Mutations in a minibinder against a Flavobacteriales haem-binding domain-containing protein

The target was a haem-binding domain-containing protein from Flavobacteriales.

Target sequence: MKTAKKIVFWTLVTFAIIQFIPIDRVNKPVDHAVNFVEAKNTPEKIRELIKGACYDCHSNETVYPKYAFIAPVSWSVKSHVNDGRERLNFSIWGTYNKELKESMLTRAAETVQNKLMPLPGYIVYHKEANLTEAQRKLLSNYFEEMLKNKSY

Starting binder sequence: GLLKEFLERAIEAMIQMIEIAAKAKEKLDKMDEDGDVEEETDLVLEAMKKVVKIAEDYGNIFSAIFAPFVIEWLDFLLSRRQYRRQLRRLRQ

Binding was not measured; all structures and effects described here were computed predictions.

The first variant introduced V37A, V52F, E72R and Q82A into the binder, and predicted binding fell sharply. In the starting design, which served as the baseline, Glu72 hydrogen-bonded to target Ser76 and His80, Val37 and Gln82 touched target Leu116, and Val52 lay against target Val124 and Tyr125. The variant could not be placed reliably on the target, so the loss could not be traced to any one mutation.

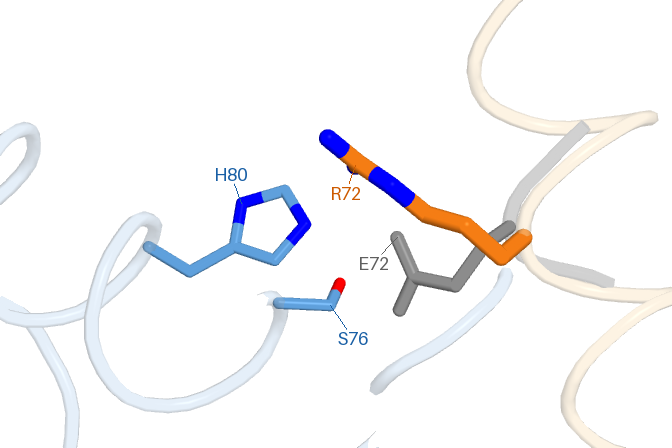
E72R is shown with target Ser76 and His80, with the old side chain in gray, the new one in orange and target residues in blue. Only one of the repeated predictions is pictured each time, with dashes for its possible hydrogen bonds; the text goes by what most predictions agree on, which may be fewer bonds.

Applied to the baseline, E38N and L78K were predicted to disfavor binding strongly. Asn38 still touched target Lys115 but lacked the salt bridge that Glu38 had made with it, as well as the contact with target Asn114. Lys78, like the leucine before it, lay against target Pro120, where a charge may have been poorly accommodated. Binder Thr41 also lost contact with that proline.

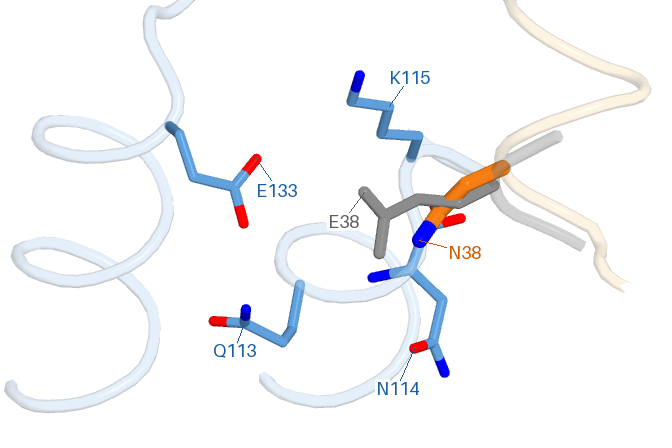
E38N is shown with target Gln113, Asn114, Lys115 and Glu133.

Judged against the baseline, T41N and K49E conferred essentially no change in predicted binding. Binder position 41 exchanged its packing against target Lys115 and Pro120 for a hydrogen bond to the Lys115 backbone, possibly an even trade. Position 49 only grazed target Val124 with either charge. Neither mutation was kept.

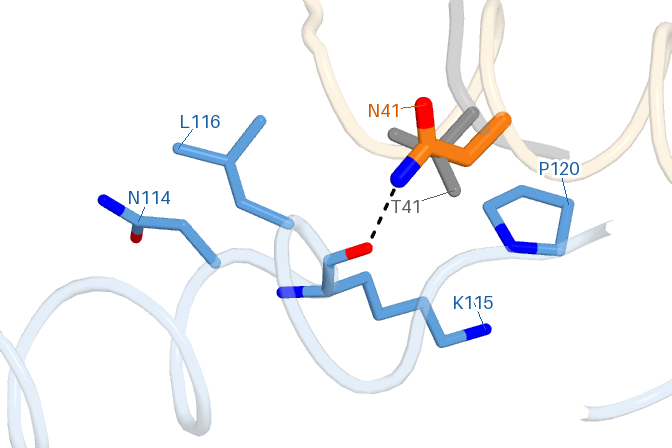
T41N is shown with target Asn114, Lys115, Leu116 and Pro120.

The variant carrying E38P and Y83E was probably a better binder, according to the prediction, and became the baseline. Pro38 kept the contacts with target Asn114 and Lys115. It gave up the salt bridge but also removed a negative charge near target Glu133, and binder Thr41 gained a hydrogen bond to the Lys115 backbone. The salt bridge from position 38 therefore seemed dispensable. Position 83 had no persistent target contact before or after, although an indirect contribution could not be excluded.

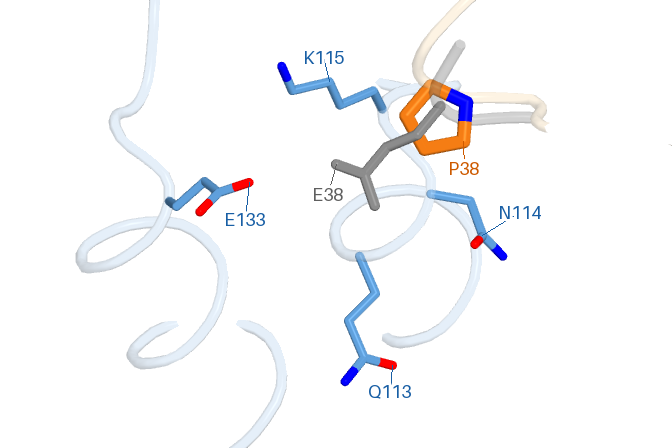
E38P is shown with target Gln113, Asn114, Lys115 and Glu133.

F69W and D75Y were then made, and the predicted outcome was a large decline in binding. Trp69 retained the contact of Phe69 with target Pro72 but not that with Val73. Tyr75 lay against target His80 and Leu119 and lacked the hydrogen bond from Asp75 to the backbone of target Gly121. Binder Ile71 also lost contact with target Gly121 and Val124, suggesting that the larger rings held this helix away from the surface.

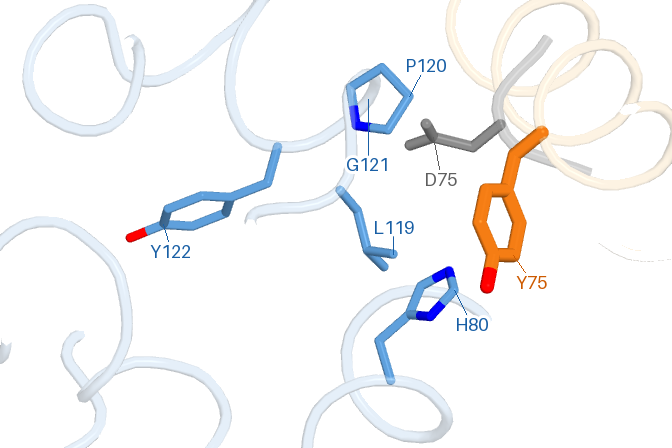
D75Y is shown with target His80, Leu119, Pro120, Gly121 and Tyr122.

With P38L and E72L on the binder, predicted binding was far below the baseline. Leu38 touched the same target residues as Pro38. Leu72 remained against target Ser76 but, having no polar side-chain atoms, could not replace the glutamate's hydrogen bonds to Ser76 and His80, a plausible source of the loss. Binder Thr41 also lost its hydrogen bond to target Lys115 and its contact with Pro120.

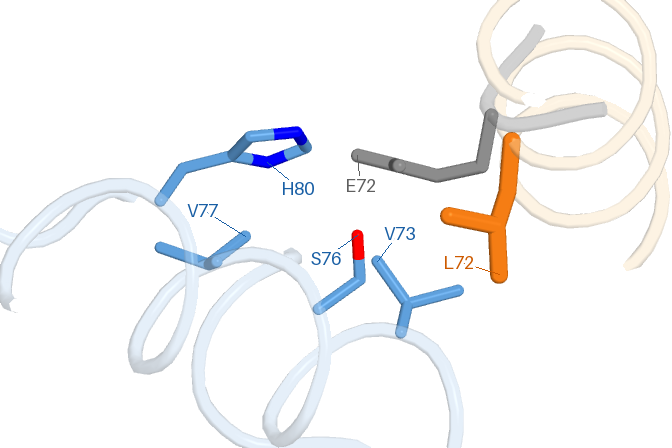
E72L is shown with target Val73, Ser76, Val77 and His80.

Together, V37F, D42R, F69Q and R89V strongly disfavored binding in the prediction. Arg42 replaced an aspartate that had paired with target Lys115 and made no lasting contact, as might be expected of a like charge. Gln69 kept target Pro72 but lost Val73, Phe37 stayed against target Leu116, and Val89 lacked the arginine's faint contact with target Glu110. The binder also moved on the target, and its Glu72 no longer hydrogen-bonded to target Ser76.

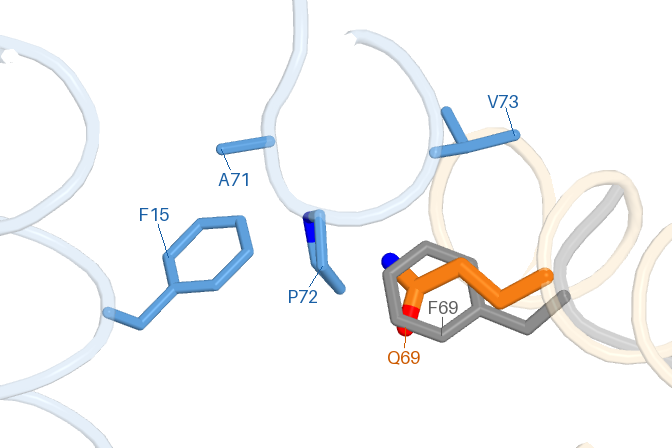
F69Q is shown with target Phe15, Ala71, Pro72 and Val73.

Relative to the baseline, M48Y, I65V, A67V and D75H conferred greatly diminished predicted binding. Tyr48 preserved the methionine's contacts with target Pro120, Gly121 and Val124, while positions 65 and 67 stayed at or beyond the edge of the interface. His75 behaved like Tyr75, meeting target His80 and Leu119 without the hydrogen bond to Gly121. Binder Ile71 again lost contacts, and binder Leu78 left target Pro120. The repeated pattern suggested that a ring fitted poorly at position 75.

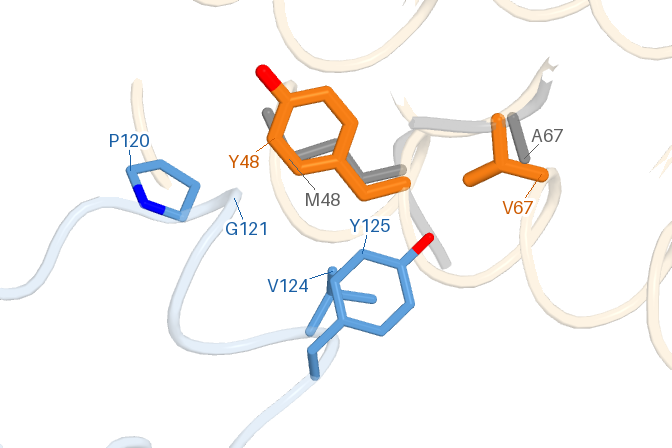
M48Y and A67V are shown with target Pro120, Gly121, Val124 and Tyr125.

The combination of I65G, A67V, F69Y and D75N was predicted to give a much worse binder. No dependable complex emerged, so the new contacts were unknown. The variant altered both Phe69, which had rested against target Pro72 and Val73, and Asp75, the partner of target Gly121. Glycine might also have weakened the helix, but these possibilities could not be separated.

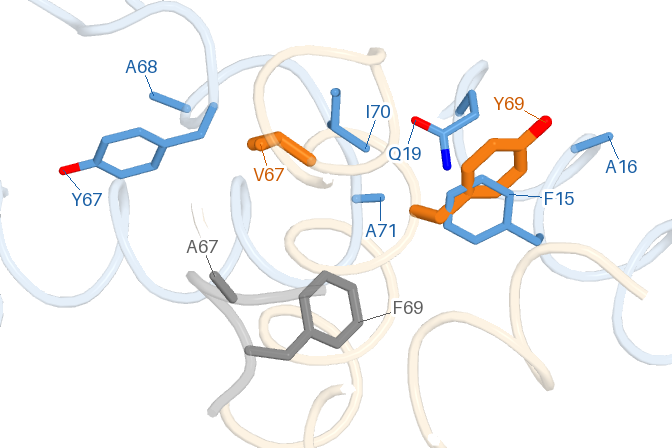
F69Y and A67V, with the variant laid onto the earlier design's pose, are shown with target Phe15, Ala16, Gln19, Tyr67, Ala68, Ile70 and Ala71.

M48Q and E72D were introduced next, and the computed outcome was an improvement in binding. Gln48 stayed against target Pro120, gave up the methionine's contact with Val124 and formed a hydrogen bond to the Gly121 backbone. The shorter Asp72 preserved the hydrogen bonds to target Ser76 and His80 and now lay against the histidine. Binder Leu7, Val37 and Val44 gained contacts with target Val8, Asn114 and Pro120, respectively, suggesting a closer overall fit. Both mutations entered the baseline.

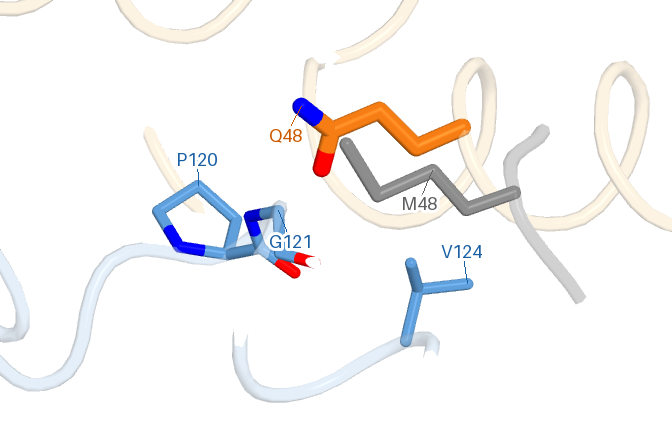
M48Q is shown with target Pro120, Gly121 and Val124.

K4E and Q86E left predicted binding level with the baseline. Glu4 merely brushed target Met1, where the lysine had made no persistent contact. Glu86 formed a salt bridge with target Arg107 in place of the glutamine's marginal contact with Glu110. Ion pairs at an exposed rim often add little because water competes for both charges, which may have applied here. The mutations were not retained.

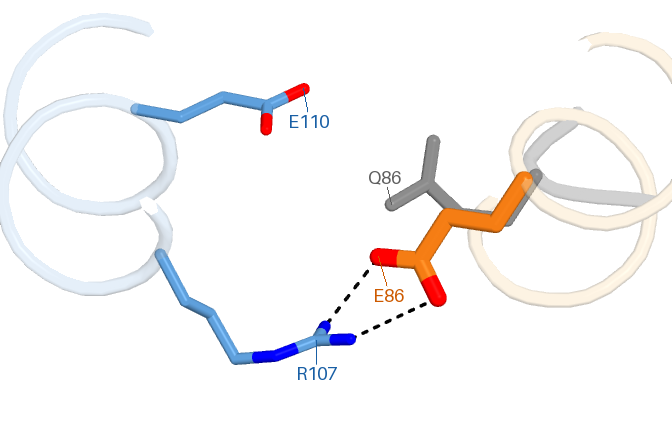
Q86E is shown with target Arg107 and Glu110.

Applied together, T41V, K49E, Y58A and P68F were predicted to favor binding, and all were carried forward. Pro68 had touched only target Val73, whereas Phe68 spread across Tyr67, Val73, Ser76, Val77 and Tyr125, a largely hydrophobic patch suited to an aromatic ring. Val41 lost the threonine's hydrogen bond but added target Leu116 to its contacts with Lys115 and Pro120. Glu49 now paired with target Lys127, and position 58 remained outside the interface. Binder Phe62 also reached target Leu12 and Phe15. The added nonpolar packing was a plausible explanation, although no mutation was tested alone.

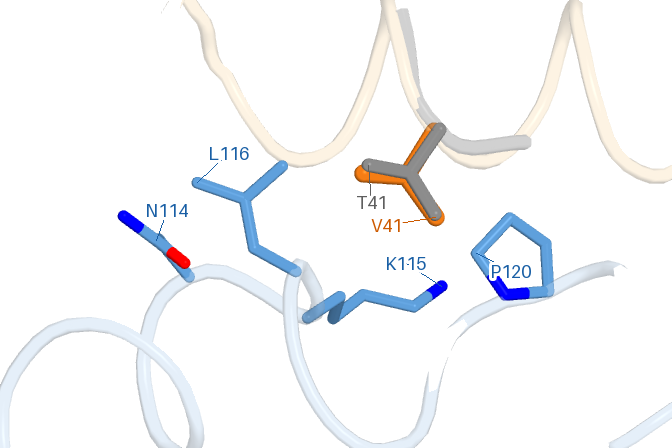
T41V is shown with target Asn114, Lys115, Leu116 and Pro120.

Compared with the new baseline, V41D, D42Q, I71V and L78M conferred diminished binding in the model. Asp41 touched target Lys115 but no longer the nonpolar Leu116 and Pro120, and Gln42 lost the salt bridge to Lys115. Binder Val37 and Pro38 also shed contacts along this stretch. Val71 and Met78 kept their predecessors' partners and added target Val124 and Leu116, respectively, so the decline more likely arose around positions 41 and 42.

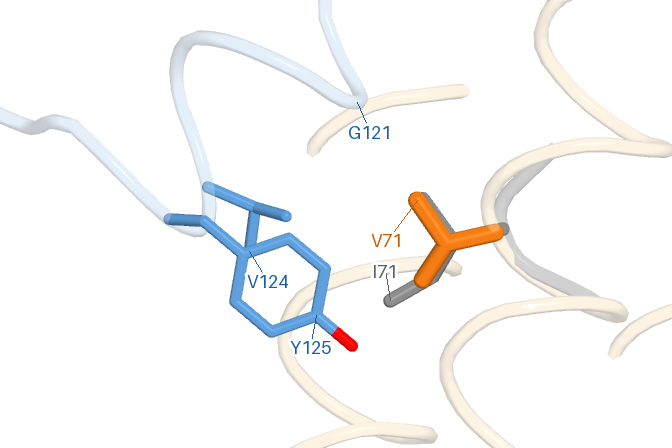
I71V is shown with target Gly121, Val124 and Tyr125.

V41A, V52A, A64G and R89K were probably a neutral change for predicted binding and were not adopted. Ala41 retained only target Lys115, and Ala52 reduced the valine's packing against target Val124 and Tyr125 to a glancing contact with Val124. Position 64 stayed clear of the target, and Lys89 preserved a salt bridge that Arg89 had by then formed with target Glu110. New contacts from binder Asp42, Leu45 and Asp75 may have offset the smaller side chains.

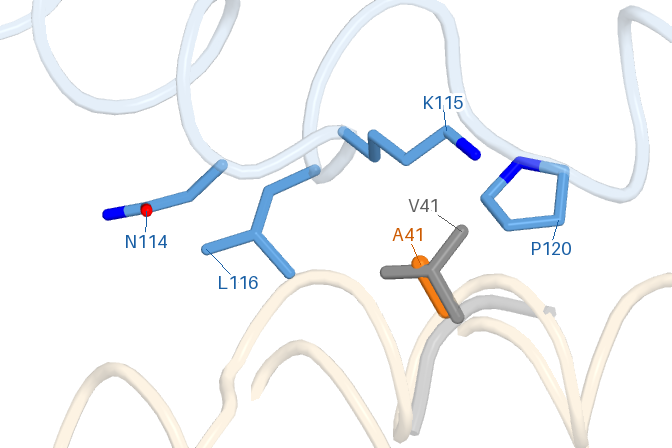
V41A is shown with target Asn114, Lys115, Leu116 and Pro120.

When Q48T and D75M were made, the result was a decline in predicted binding. Thr48 touched target Val124 rather than Pro120, and Met75 lay along target Leu119, Pro120 and Gly121. Both hydrogen bonds to the Gly121 backbone disappeared, along with the salt bridge from binder Glu49 and the contact between binder Ile71 and Gly121. Nonpolar packing apparently could not replace the polar contacts at this glycine.

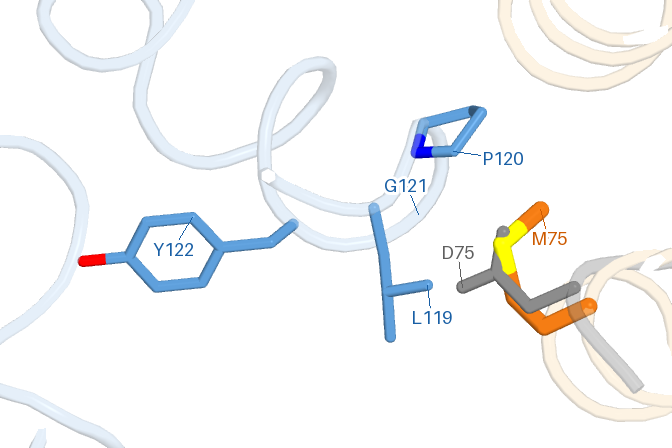
D75M is shown with target Leu119, Pro120, Gly121 and Tyr122.

With E49Q and I65E on the binder, predicted binding was flat, and the baseline stood. Gln49 lost the salt bridge to target Lys127, suggesting that this pair contributed little. Ile65 had by this stage come to lie against target Phe15, Pro72 and Val73. Glu65 kept only Val73 but hydrogen-bonded to its backbone, which may have compensated.

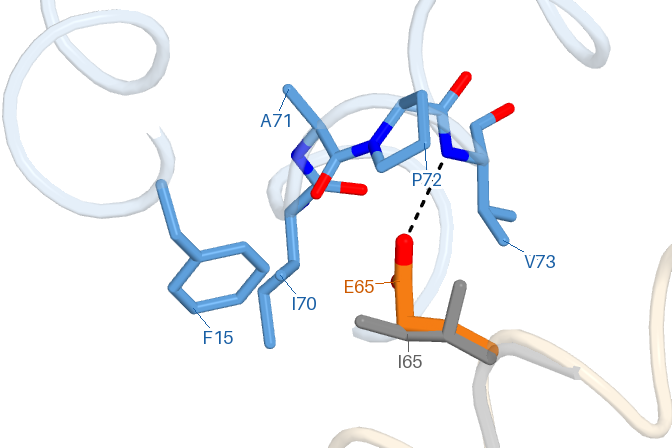
I65E is shown with target Phe15, Ile70, Ala71, Pro72 and Val73.

Applied to the baseline, L7D and V52I were computed to be binding-neutral and were set aside. Asp7 lost the leucine's contact with target Val8, which appeared to be peripheral. Ile52 met target Val124 and Tyr125 just as valine had, consistent with room for a slightly larger aliphatic group.

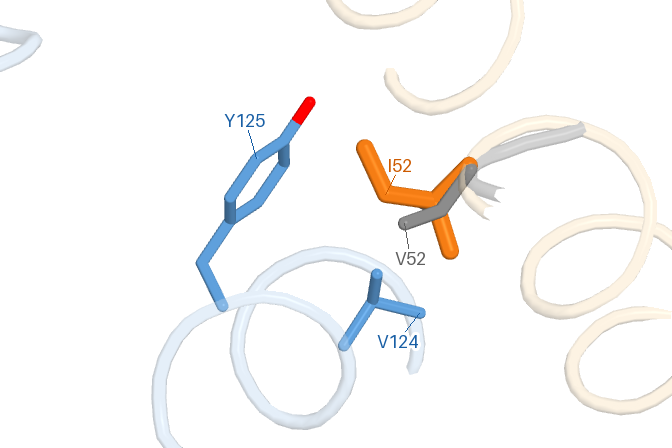
V52I is shown with target Val124 and Tyr125.

Judged against the baseline, V52T and R85Y conferred weaker predicted binding. Thr52 kept target Val124 but lost Tyr125, and Tyr85 lacked the arginine's slight contact with target Leu116. Because Ala52 had been tolerated with even less packing, lost contact alone did not explain the result. A hydroxyl beside a nonpolar surface, or the change at position 85, may have been responsible.

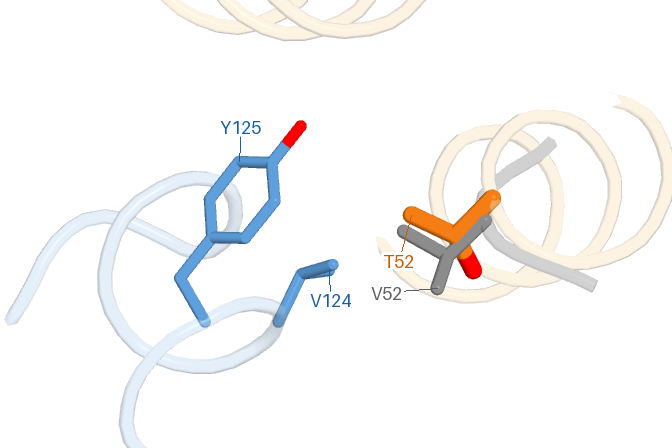
V52T is shown with target Val124 and Tyr125.

The best design overall carried E38P, T41V, M48Q, K49E, Y58A, P68F, E72D and Y83E. It was predicted to bind far better than the starting design, with a confidently modelled interface.

Final binder sequence: GLLKEFLERAIEAMIQMIEIAAKAKEKLDKMDEDGDVPEEVDLVLEAQEKVVKIAEDAGNIFSAIFAFFVIDWLDFLLSRRQERRQLRRLRQ

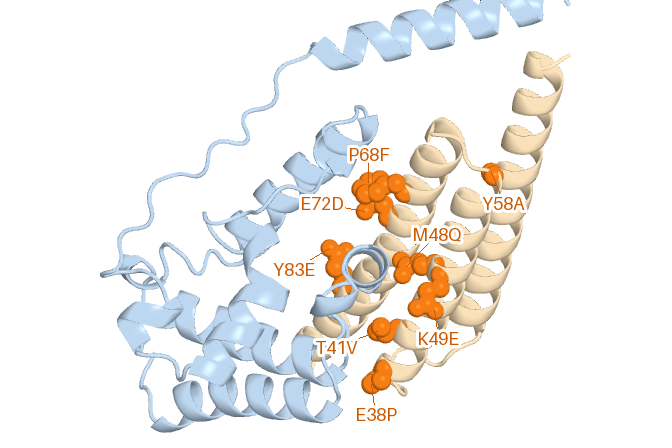
The whole final complex is shown with the target in pale blue, the binder in pale orange and the side chains that differ from the start as orange spheres.

Overall, the predictions favored a binder that covered two neighboring target surfaces with nonpolar side chains and a few well-placed polar ones, though every inference rested on combined mutations. Along the target stretch from Asn114 to Tyr125, they favored binder Gln48 and Asp75 hydrogen-bonding to the Gly121 backbone, Asp42 pairing with Lys115, and Pro38 beside that lysine. Binder Val41, Val44, Leu45 and Leu78 surrounded target Pro120, while Ile71 and a small aliphatic residue at position 52 met target Tyr125. On the surface around target Pro72 and Val73, the predictions favored phenylalanines at binder positions 68 and 69 and a carboxylate at position 72, where aspartate hydrogen-bonded to target His80 in the final design.

Every variant that replaced binder Asp42, Phe69, Asp75 or Leu78 was predicted to bind less well. The predictions also argued against rings at position 75, arginine or leucine at position 72, and charges at positions 41 and 78 near target Pro120. Adding a salt bridge to target Arg107, or removing the one to Lys127, made little predicted difference.